Biochemist: The target is a bacterial DUF2164 domain-containing protein, and the site is awkward: a polar, mostly acidic helical surface running into a short loop, with only small greasy patches. A binder has to answer the charge without losing its grip on those patches.
Target sequence: MKKRSVLDTITLEKAERETLIAEIQTYFSVERDEVLGTIAADMILDFFLDTLGKVTYNKALSDSKYWFQKRLEEISYDYDLLYKKGRS
The starting binder is an antibody Fv, each chain numbered sequentially as shown.
Starting sequences, HC and LC: VH: EVQLVESGPGLVQPSQSLSITCTVSGFSLTDYSVHWVRQSPGKGLEWLGVIYSSGTTSYNAAFISRLSITKDNSKSQVFFKMNSLQPNDTAVYYCDRRVQGGEQTAYWGQGTLVTVSA VL: DVLMTQSPLSLPVSLGDQASISCRSSQTTDLILADSAIEWYLQKPGQSPKLLIYKLSKRAYGVPDRFSGSGSGTDFTLKISRVEAEDLGVYYCFQRLPDSKTFGGGTKLEIK

A model of the two together, with the target as the first chain:
């Protein structure tokens, strides 16, 4: 069994969790005309962090990696211009 | 056809309790919440409270000490009770079903006038 | 307590004019979904309120496209592009957050 590490989980600061719990409660109020308790909203938040959160986190890393790779290619190309050109 | 109909006493003496019944049809109280709103000349529309499909209630803080909302799912009735009425509680009282989910409309009763004699 | 302040209180118009009604919440929130908690109602004389706009900008069933809702944060607006006689009455905004369910004070749309 693979051991979970800090890098394997998405963790949130206390204030961030409280805001997202309130967002989830607001969703249920607006969309379902329902009251959702804090414990239930917190459980739903954890579910989304384990599912959607990981998908979006990995998507963001992939997009960032692609951007960074393009910048590295540009730097490498510019670096090649530093070579002294021969005579003749 | 979705309908909500309020039935109340019309006239209430000061310090007495108000009881209004909202009878609903065309939907189940196990699927929808019912809200209560009143309208007075001085204050326009005021939200009073809600009973959710689960039976849980929530009340406007200004009314929580004297307001109770209950329901009977099998009779399709919601019961509004407010204690200690005063002349400034004179208003039209509505029950309503708010828009939810993928729906595109809300439903209101016709309202019932409650007058608290001076 | 959260207050919803509407302006103007009375809006005299000529038929065919554009009308704009403002609603301001007394409380700021960081919640992304808070804007979607805004609804607009029209109450014509002798009638119950009717839903015009829900989820900030969505028109209720049967509401003409001359009605539009917008806003963010604490400031919300209902616009009527060409006022017709059937549009006259009192307009109310409403916020339906879990801990704050509050109507605005109303705006009476009336003929000049």
């Amino acid at each position: 069994m693979k051991k979970r590490s800090v890098l394997d989980t998405i963790t949130l600061e206390k204030a961030e969790r409280e805001t997202l719990i309130a967002e989830i409660q607001t969703y249920f109020s607006v969309e379902r005309d329902e009251v959702l308790g804090t414990i239930a909203a917190d459980m739903i938040l954890d579910f989304f962090l384990d599912t959607l959160g990981k998908v979006t986190y990995n998507k963001a890393l992939s997009d960032s990696k692609y951007w960074f790779q393009k910048r590295l290619e540009e730097i490498s190309y510019d670096y090649d211009l530093l070579y002294k050109k021969g005579r003749s | 056809e979705v309908q909500l109909v309020e039935s109340g006493p019309g006239l209430v003496q000061p310090s007495q309790s108000l009881s209004i019944t909202c009878t609903v049809s065309g939907f189940s109280l196990t699927d929808y919440s019912v809200h209560w709103v009143r309208q007075s000349p001085g204050k326009g529309l005021e939200w009073l409270g809600v009973i959710y499909s689960s039976g849980t209630t929530s009340y406007n803080a200004a009314f929580i000490s004297r307001l109770s909302i209950t329901k009977d799912n099998s009779k399709s009735q919601v019961f509004f009770k407010m204690n200690s009425l005063q002349p400034n509680d004179t208003a039209v009282y509505y029950c309503d079903r708010r828009v939810q989910g993928g729906e595109q409309t809300a439903y209101w009763g016709q309202g019932t006038l409650v007058t608290v004699s001076a | 307590d959260v207050l919803m302040t509407q302006s103007p209180l009375s809006l005299p118009v000529s038929l065919g004019d554009q009308a704009s009604i403002s609603c301001r919440s007394s409380q700021t929130t960081d919640l992304i979904l808070a804007d979607s908690a805004i609804e607009w109602y029209l109450q014509k004389p002798g009638q119950s309120p009717k839903l015009l706009i829900y989820k900030l900008s969505k028109r209720a069933y049967g509401v003409p496209d001359r009605f539009s809702g917008s806003g963010s944060g604490t400031d919300f607006t209902l616009k009527i592009s060409r006022v017709e006689a059937e549009d006259l009455g009192v307009y109310y905004c409403f916020q339906r957050l879990p801990d704050s369910k509050t109507f605005g004070g109303g705006t009476k749309l009336e003929i000049k």

Structural biologist: Everything here is computed, not measured: structures come from a prediction model, and each effect is read from that model's interface score. HC faces the target's Glu31 to Val35, with Tyr52 covering the loop. LC lies along the helical stretch from Thr19 to Val30, and its Arg96 and Lys55 pair with the target's Asp33 and Glu31.

Biochemist: Take HC Q100G + LC D30Q. HC Gln100, in CDR-H3, rests against the target's Arg32 and Asp33; LC Asp30, in CDR-L1, only grazes Glu23. Does the pair undermine what the incumbent already does well?

Structural biologist: No, it is predicted to keep pace, so the incumbent stays. Gly100 only grazes Glu31 and Arg32, and Gln30 still skims Glu23. Gln100 was probably contributing little.

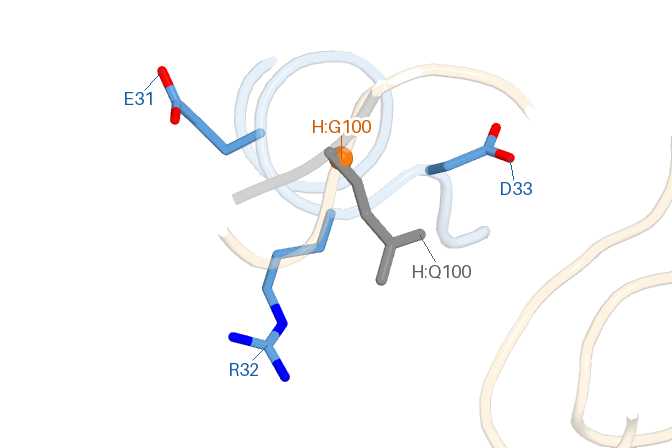
HC Q100G in close-up, old side chain gray, new one orange, with the target's Glu31, Arg32 and Asp33 in blue. Throughout, dashed lines are the polar contacts of just the one model drawn; a bond that most other predictions lack is treated as absent in the text.

Biochemist: I'm tempted to drop LC L33N + P98L from the panel. Leu33, in CDR-L1, lies against the target's Thr26 and Tyr27, and its backbone bonds to Glu23. Pro98, in CDR-L3, touches Gln25, Thr26 and Ser29. Would dropping them mean missing a better binder?

Structural biologist: No, drop them; predicted binding declines. The model settles on no trustworthy placement, so there are no new contacts to read. Polar Asn is probably a poor stand-in for Leu beside Tyr27, though the trial doesn't separate the two substitutions.

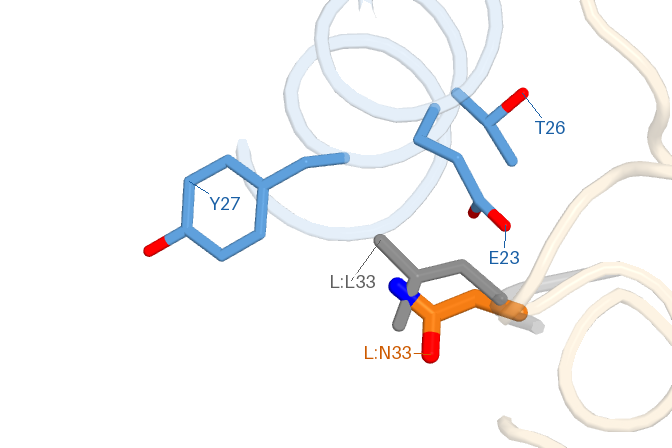
LC L33N laid onto the earlier design's pose, near the target's Glu23, Thr26 and Tyr27.

Biochemist: Consider HC Q100R + LC D99N. Gln100 is the residue against Arg32 and Asp33; LC Asp99, in CDR-L3, has no steady contact. Does the pair raise, lower or preserve binding?

Structural biologist: It raises it, by prediction, and both substitutions are carried forward. Arg100 keeps both neighbors, and HC Arg98 now reaches Asp33. Arg100 sits near the like-charged Arg32, but attraction to the acidic residues around it probably outweighs that. Asn99 still has no steady contact.

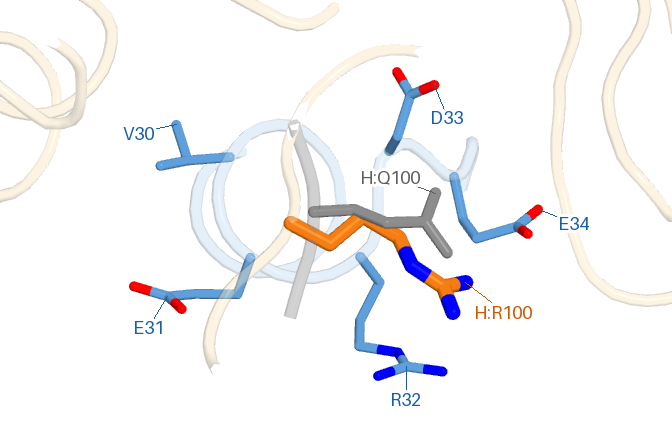
HC Q100R with the target's Val30, Glu31, Arg32, Asp33 and Glu34.

Biochemist: Next, LC I32Q + R96P. Ile32, in CDR-L1, bonds to Glu23 through its backbone. Arg96, in CDR-L3, forms a salt bridge with Asp33, hydrogen bonds with Ser29 and contact with Val30. Does this undermine the incumbent's strengths?

Structural biologist: Yes, predicted binding is worse, and the incumbent stays. Gln32 keeps the backbone bond, but Pro96 merely brushes Ser29 and Val30. HC Arg98 picks up a salt bridge with Asp33, evidently not enough to compensate. Losing Arg96's charge and hydrogen bonds is the likelier cause, though the pair isn't separated.

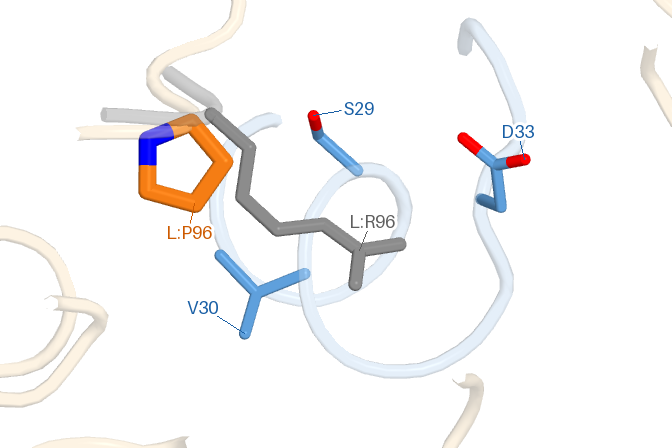
LC R96P with the target's Ser29, Val30 and Asp33.

Biochemist: I could leave out HC Y52R + LC I32L. HC Tyr52, in CDR-H2, covers Asp33, Glu34 and Val35; LC Ile32 offers its backbone bond to Glu23. Would we miss a better binder?

Structural biologist: No, leave it out; predicted binding falls a long way. No reliable pose emerges, so the contacts can't say why. Placing a positive charge near Asp33 and Glu34 evidently doesn't rescue the pair.

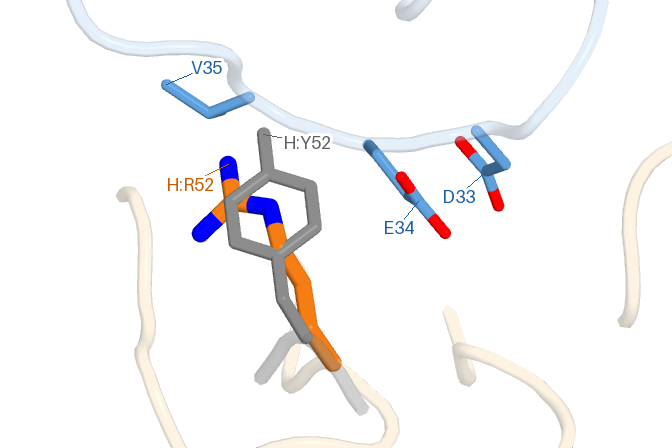
HC Y52R with the target's Asp33, Glu34 and Val35.

Biochemist: Consider HC Y52K + LC L97H. Tyr52 is still the residue over the loop, and LC Leu97, in CDR-L3, grazes Thr26 and Ser29. Raise, lower or preserve?

Structural biologist: It is predicted to lower binding. The Lys52 side chain bonds to the backbone of Val35 but loses Tyr's broad contact with the loop, and HC Arg100 loses Asp33. His97 still grazes Thr26. One hydrogen bond probably doesn't repay the lost contact.

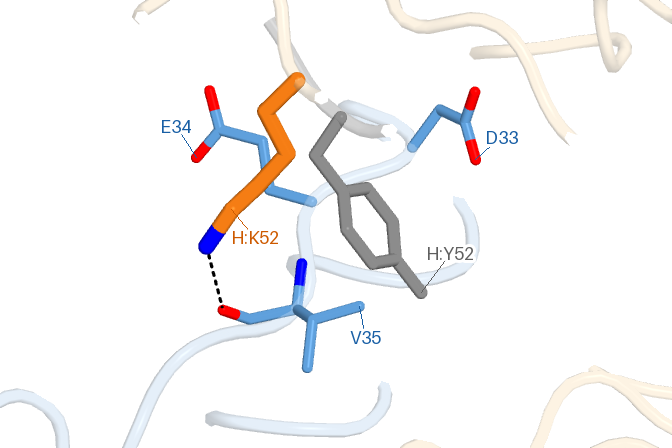
HC Y52K with the target's Asp33, Glu34 and Val35.

Biochemist: What about LC L33N + A37W? Leu33 sits against Thr26 and Tyr27, and Ala37, also in CDR-L1, just reaches Val30. Does the pair undermine the incumbent?

Structural biologist: Yes, and by a large predicted margin. Again there is no dependable placement. Asn33 has now appeared in two losing pairs, which fits a need for a greasy residue there; bulky Trp37 may add to the trouble, but that isn't isolated.

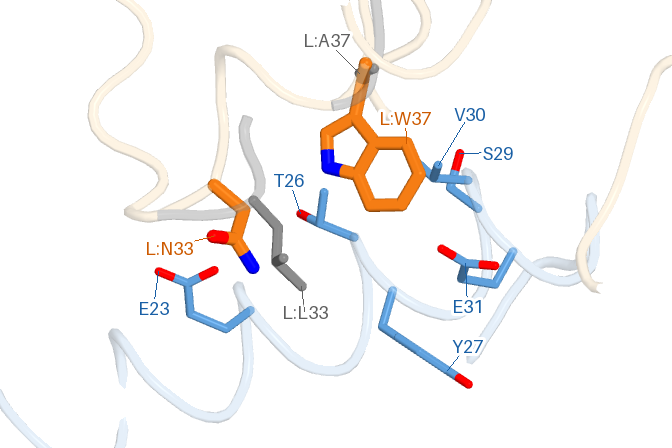
LC L33N + A37W laid onto the earlier design's pose, near the target's Glu23, Thr26, Tyr27, Ser29, Val30 and Glu31.

Biochemist: I'm inclined to skip HC H35R + G101K. His35, in CDR-H1, hydrogen-bonds to Asp33 and rests against it. Gly101, in CDR-H3, pairs backbone to backbone with Glu31. Would skipping it cost us a better binder?

Structural biologist: No, skip it; predicted binding drops sharply, with no pose worth reading. Both new side chains are much larger, so crowding is a fair guess, but neither can be blamed alone.

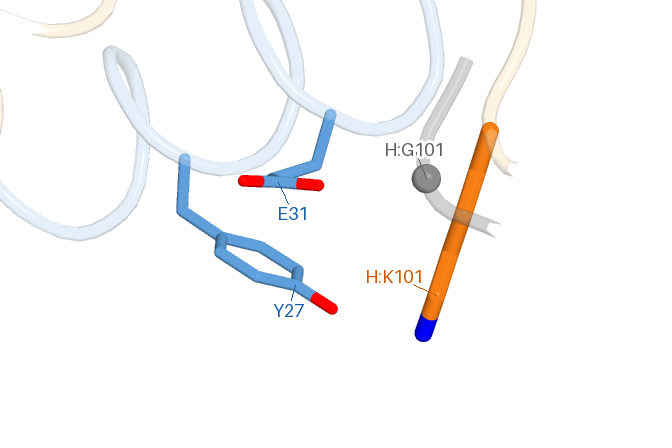
HC G101K with the target's Tyr27 and Glu31.

Biochemist: Consider HC S33A + Y52D. Ser33, in CDR-H1, bonds through its side chain to the backbone of Asp33, and Tyr52 covers Asp33, Glu34 and Val35. Which way does binding go?

Structural biologist: Up, by prediction, and both substitutions join the incumbent. Ala33 rests against Asp33. Asp52 stays against Glu34 and Val35, and its side chain bonds to Val35's backbone. HC Ser58 also meets Val35, and Gly101 adds a backbone pairing with Val30. Unlike Lys52, Asp52 combines the hydrogen bond with contact, which may be what helps. Simple charge attraction would not have favored an acid here.

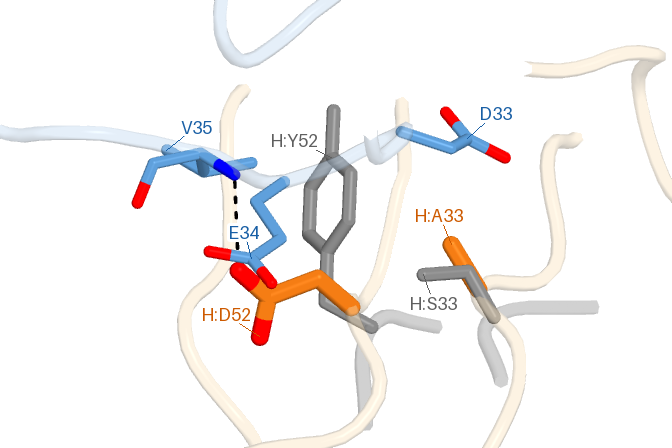
HC S33A + Y52D with the target's Asp33, Glu34 and Val35.

Biochemist: Now LC I32S + P98E. Ile32 contributes its backbone bond to Glu23, and Pro98 lies against Gln25 and Thr26. Does the pair undermine the incumbent?

Structural biologist: Yes, predicted binding is worse. Ser32 keeps the backbone bond and adds one from its side chain to Glu23, yet Glu98 touches only Gln25. The lost contact with Thr26 may matter more than the gained bond.

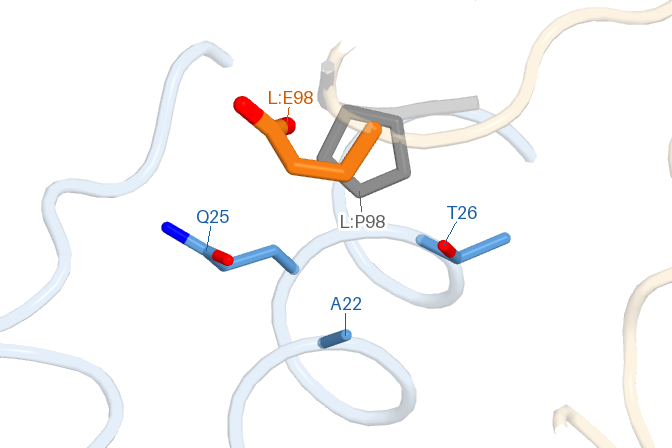
LC P98E with the target's Ala22, Gln25 and Thr26.

Biochemist: LC D30Y + L97I looks droppable. Asp30 skims Thr19 and Glu23, and Leu97 skims Thr26. Would we lose a better binder?

Structural biologist: No, predicted binding is about the same, and the incumbent stays. Tyr30 and Ile97 skim the same residues, while Pro98 trades Thr26 for Ala22. Both positions probably sit too far out to matter much.

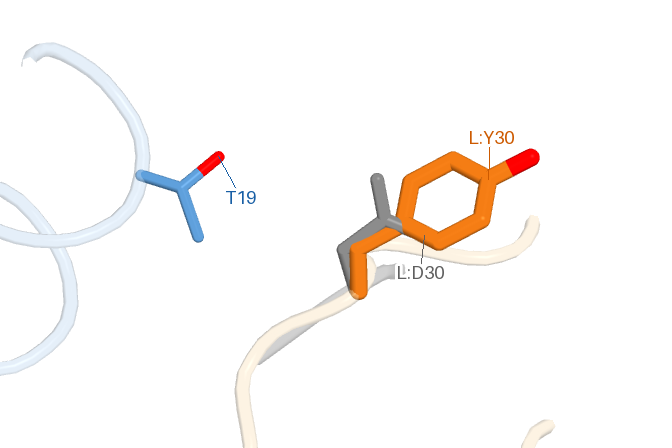
LC D30Y with the target's Thr19.

Biochemist: Consider HC R98I + R100T, both in CDR-H3. Arg98 grazes Asp33; Arg100 rests against Arg32 and Asp33. Raise, lower or preserve?

Structural biologist: Lower, by prediction. Ile98 gains contact with Asp33, but Thr100 only skims its neighbors, and Gly101 loses its pairing with Val30. Removing two positive charges near Glu31 and Asp33 is the likely cost.

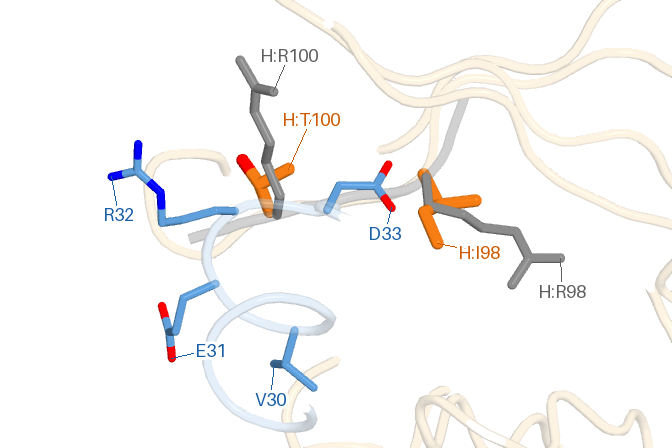
HC R98I + R100T with the target's Val30, Glu31, Arg32 and Asp33.

Biochemist: How about HC V99P + LC D30Q? Val99, in CDR-H3, brushes Val30, and LC Asp30 brushes Thr19 and Glu23. Does that erode the incumbent?

Structural biologist: No, it is expected to keep pace, and the incumbent is unchanged. Pro99 still brushes Val30 and Gln30 still brushes Glu23. LC Arg96 regains a backbone bond to Ser29, without a visible payoff. Such light contacts probably carry little weight.

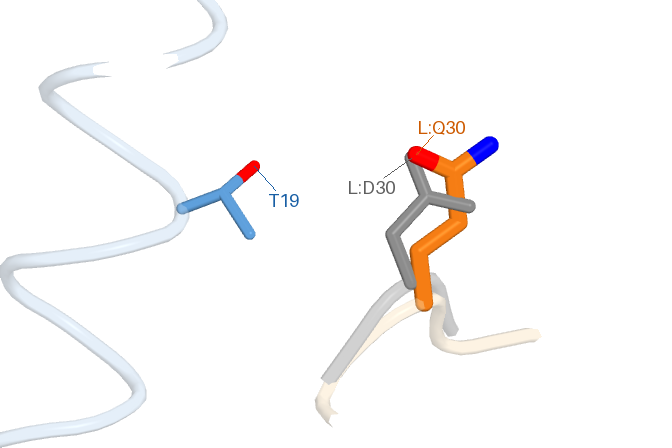
LC D30Q with the target's Thr19.

Biochemist: I might cut HC G102N + LC L97I + P98Q. HC Gly102, in CDR-H3, has no steady contact, LC Leu97 grazes Thr26, and Pro98 lies against Gln25 and Thr26. Would that cost us a better binder?

Structural biologist: Yes, keep it; predicted binding improves, and all three substitutions are carried forward. Gln98 touches Ala22 and Gln25, its side chain bonds to Gln25, and its backbone bonds to Thr26 and Ser29. LC Asn99 now bonds to Leu36's backbone. Asn102 and Ile97 change little locally, so Gln98's polar match to Gln25 is the likeliest source, though not isolated.

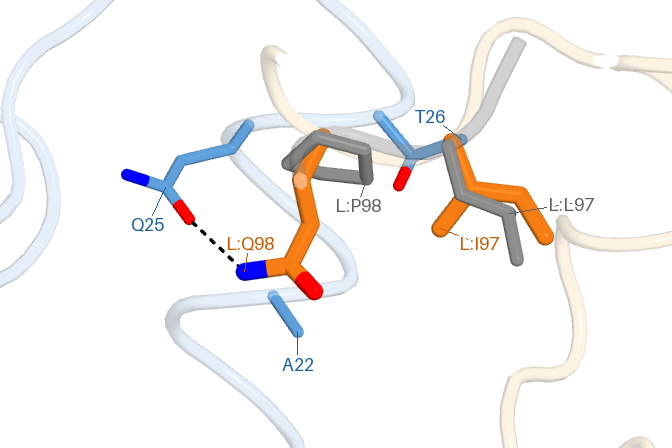
LC L97I + P98Q with the target's Ala22, Gln25 and Thr26.

Biochemist: Consider LC I32V + L33M. Both residues bond to Glu23 through their backbones, and Leu33 also covers Thr26 and Tyr27. What happens to binding?

Structural biologist: It is preserved, by prediction, so the incumbent stays. Both backbone bonds survive; Val32 now touches Glu23, and Met33 extends to Val30. Gln98 loses its bond to Ser29. Swapping greasy for greasy probably keeps what this spot needs.

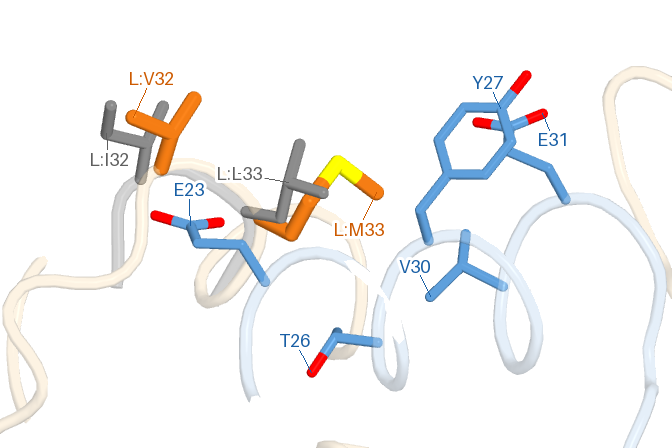
LC I32V + L33M with the target's Glu23, Thr26, Tyr27, Val30 and Glu31.

Biochemist: Then LC D30L + K101L. Asp30 grazes Glu23, and Lys101, in CDR-L3, grazes Ser29. Does this undermine the incumbent?

Structural biologist: No, it is predicted to hold level. Leu30 has no steady contact, Leu101 still grazes Ser29, and Gln98 loses its bond to Ser29. Neither charge seems to be doing much work.

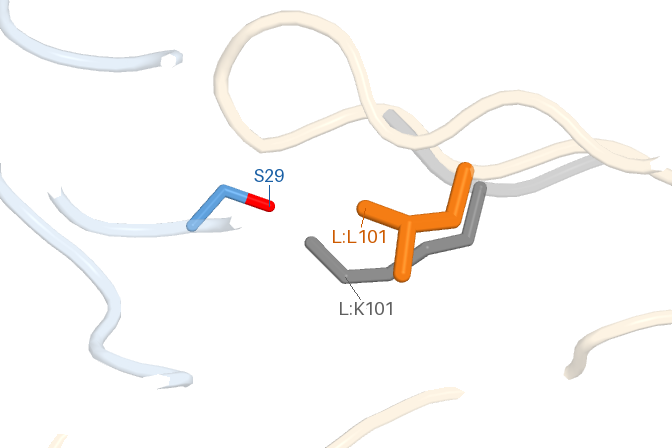
LC K101L with the target's Ser29.

Biochemist: And LC D30N + S36K? Asp30 grazes Glu23, and Ser36, also in CDR-L1, grazes Val30. If I drop the pair, do I miss a better binder?

Structural biologist: No, modelled binding is about the same. Asn30 and Lys36 make the same light contacts as before, which probably explains the flat result.

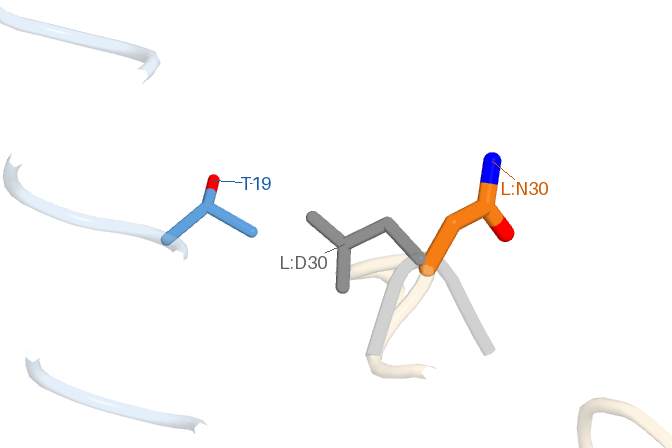
LC D30N with the target's Thr19.

Biochemist: So which design stands as the overall best?

Structural biologist: The incumbent from the trial of HC G102N + LC L97I + P98Q. It also carries HC S33A, Y52D and Q100R, and LC D99N. It is predicted to be far better than the start, with moderate confidence in its interface.
Final sequences, HC and LC: VH: EVQLVESGPGLVQPSQSLSITCTVSGFSLTDYAVHWVRQSPGKGLEWLGVIDSSGTTSYNAAFISRLSITKDNSKSQVFFKMNSLQPNDTAVYYCDRRVRGNEQTAYWGQGTLVTVSA VL: DVLMTQSPLSLPVSLGDQASISCRSSQTTDLILADSAIEWYLQKPGQSPKLLIYKLSKRAYGVPDRFSGSGSGTDFTLKISRVEAEDLGVYYCFQRIQNSKTFGGGTKLEIK

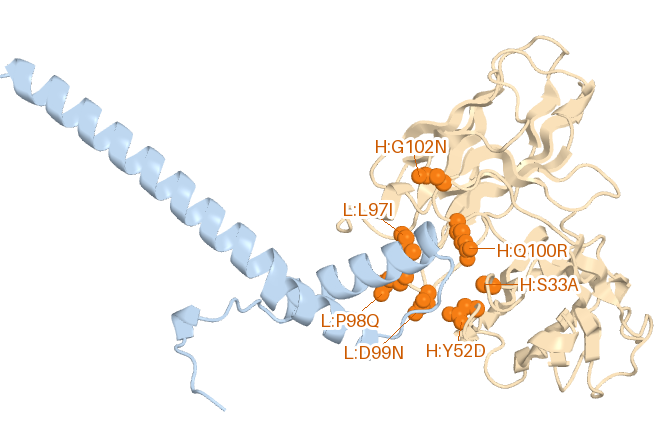
The whole final complex, target pale blue and binder pale orange, with side chains that differ from the start as orange spheres.

Biochemist: What does this target want from a binder?

Structural biologist: On HC, the predictions favor Arg at 100, near Glu31 and Asp33; Gly there merely matched Gln, and Thr came with a loss. At 52 they favor a short Asp that bonds to Val35's backbone and stays against the loop, not Lys or Arg. Keeping His35 and Gly101 looks prudent, since replacing both together was costly.

Biochemist: And on LC?

Structural biologist: Keep 33 greasy: Leu or Met holds, while Asn appeared only in losing pairs. Keep Arg96 for Asp33 and Ser29. At 98, Gln looks best; Leu and Glu both came with losses. Position 32 works mainly through its backbone, and Val is tolerated. Position 30 accepted everything tried, so it offers little leverage. Most of these substitutions traveled together, so the credit stays shared, and whether any of these designs really binds is unknown.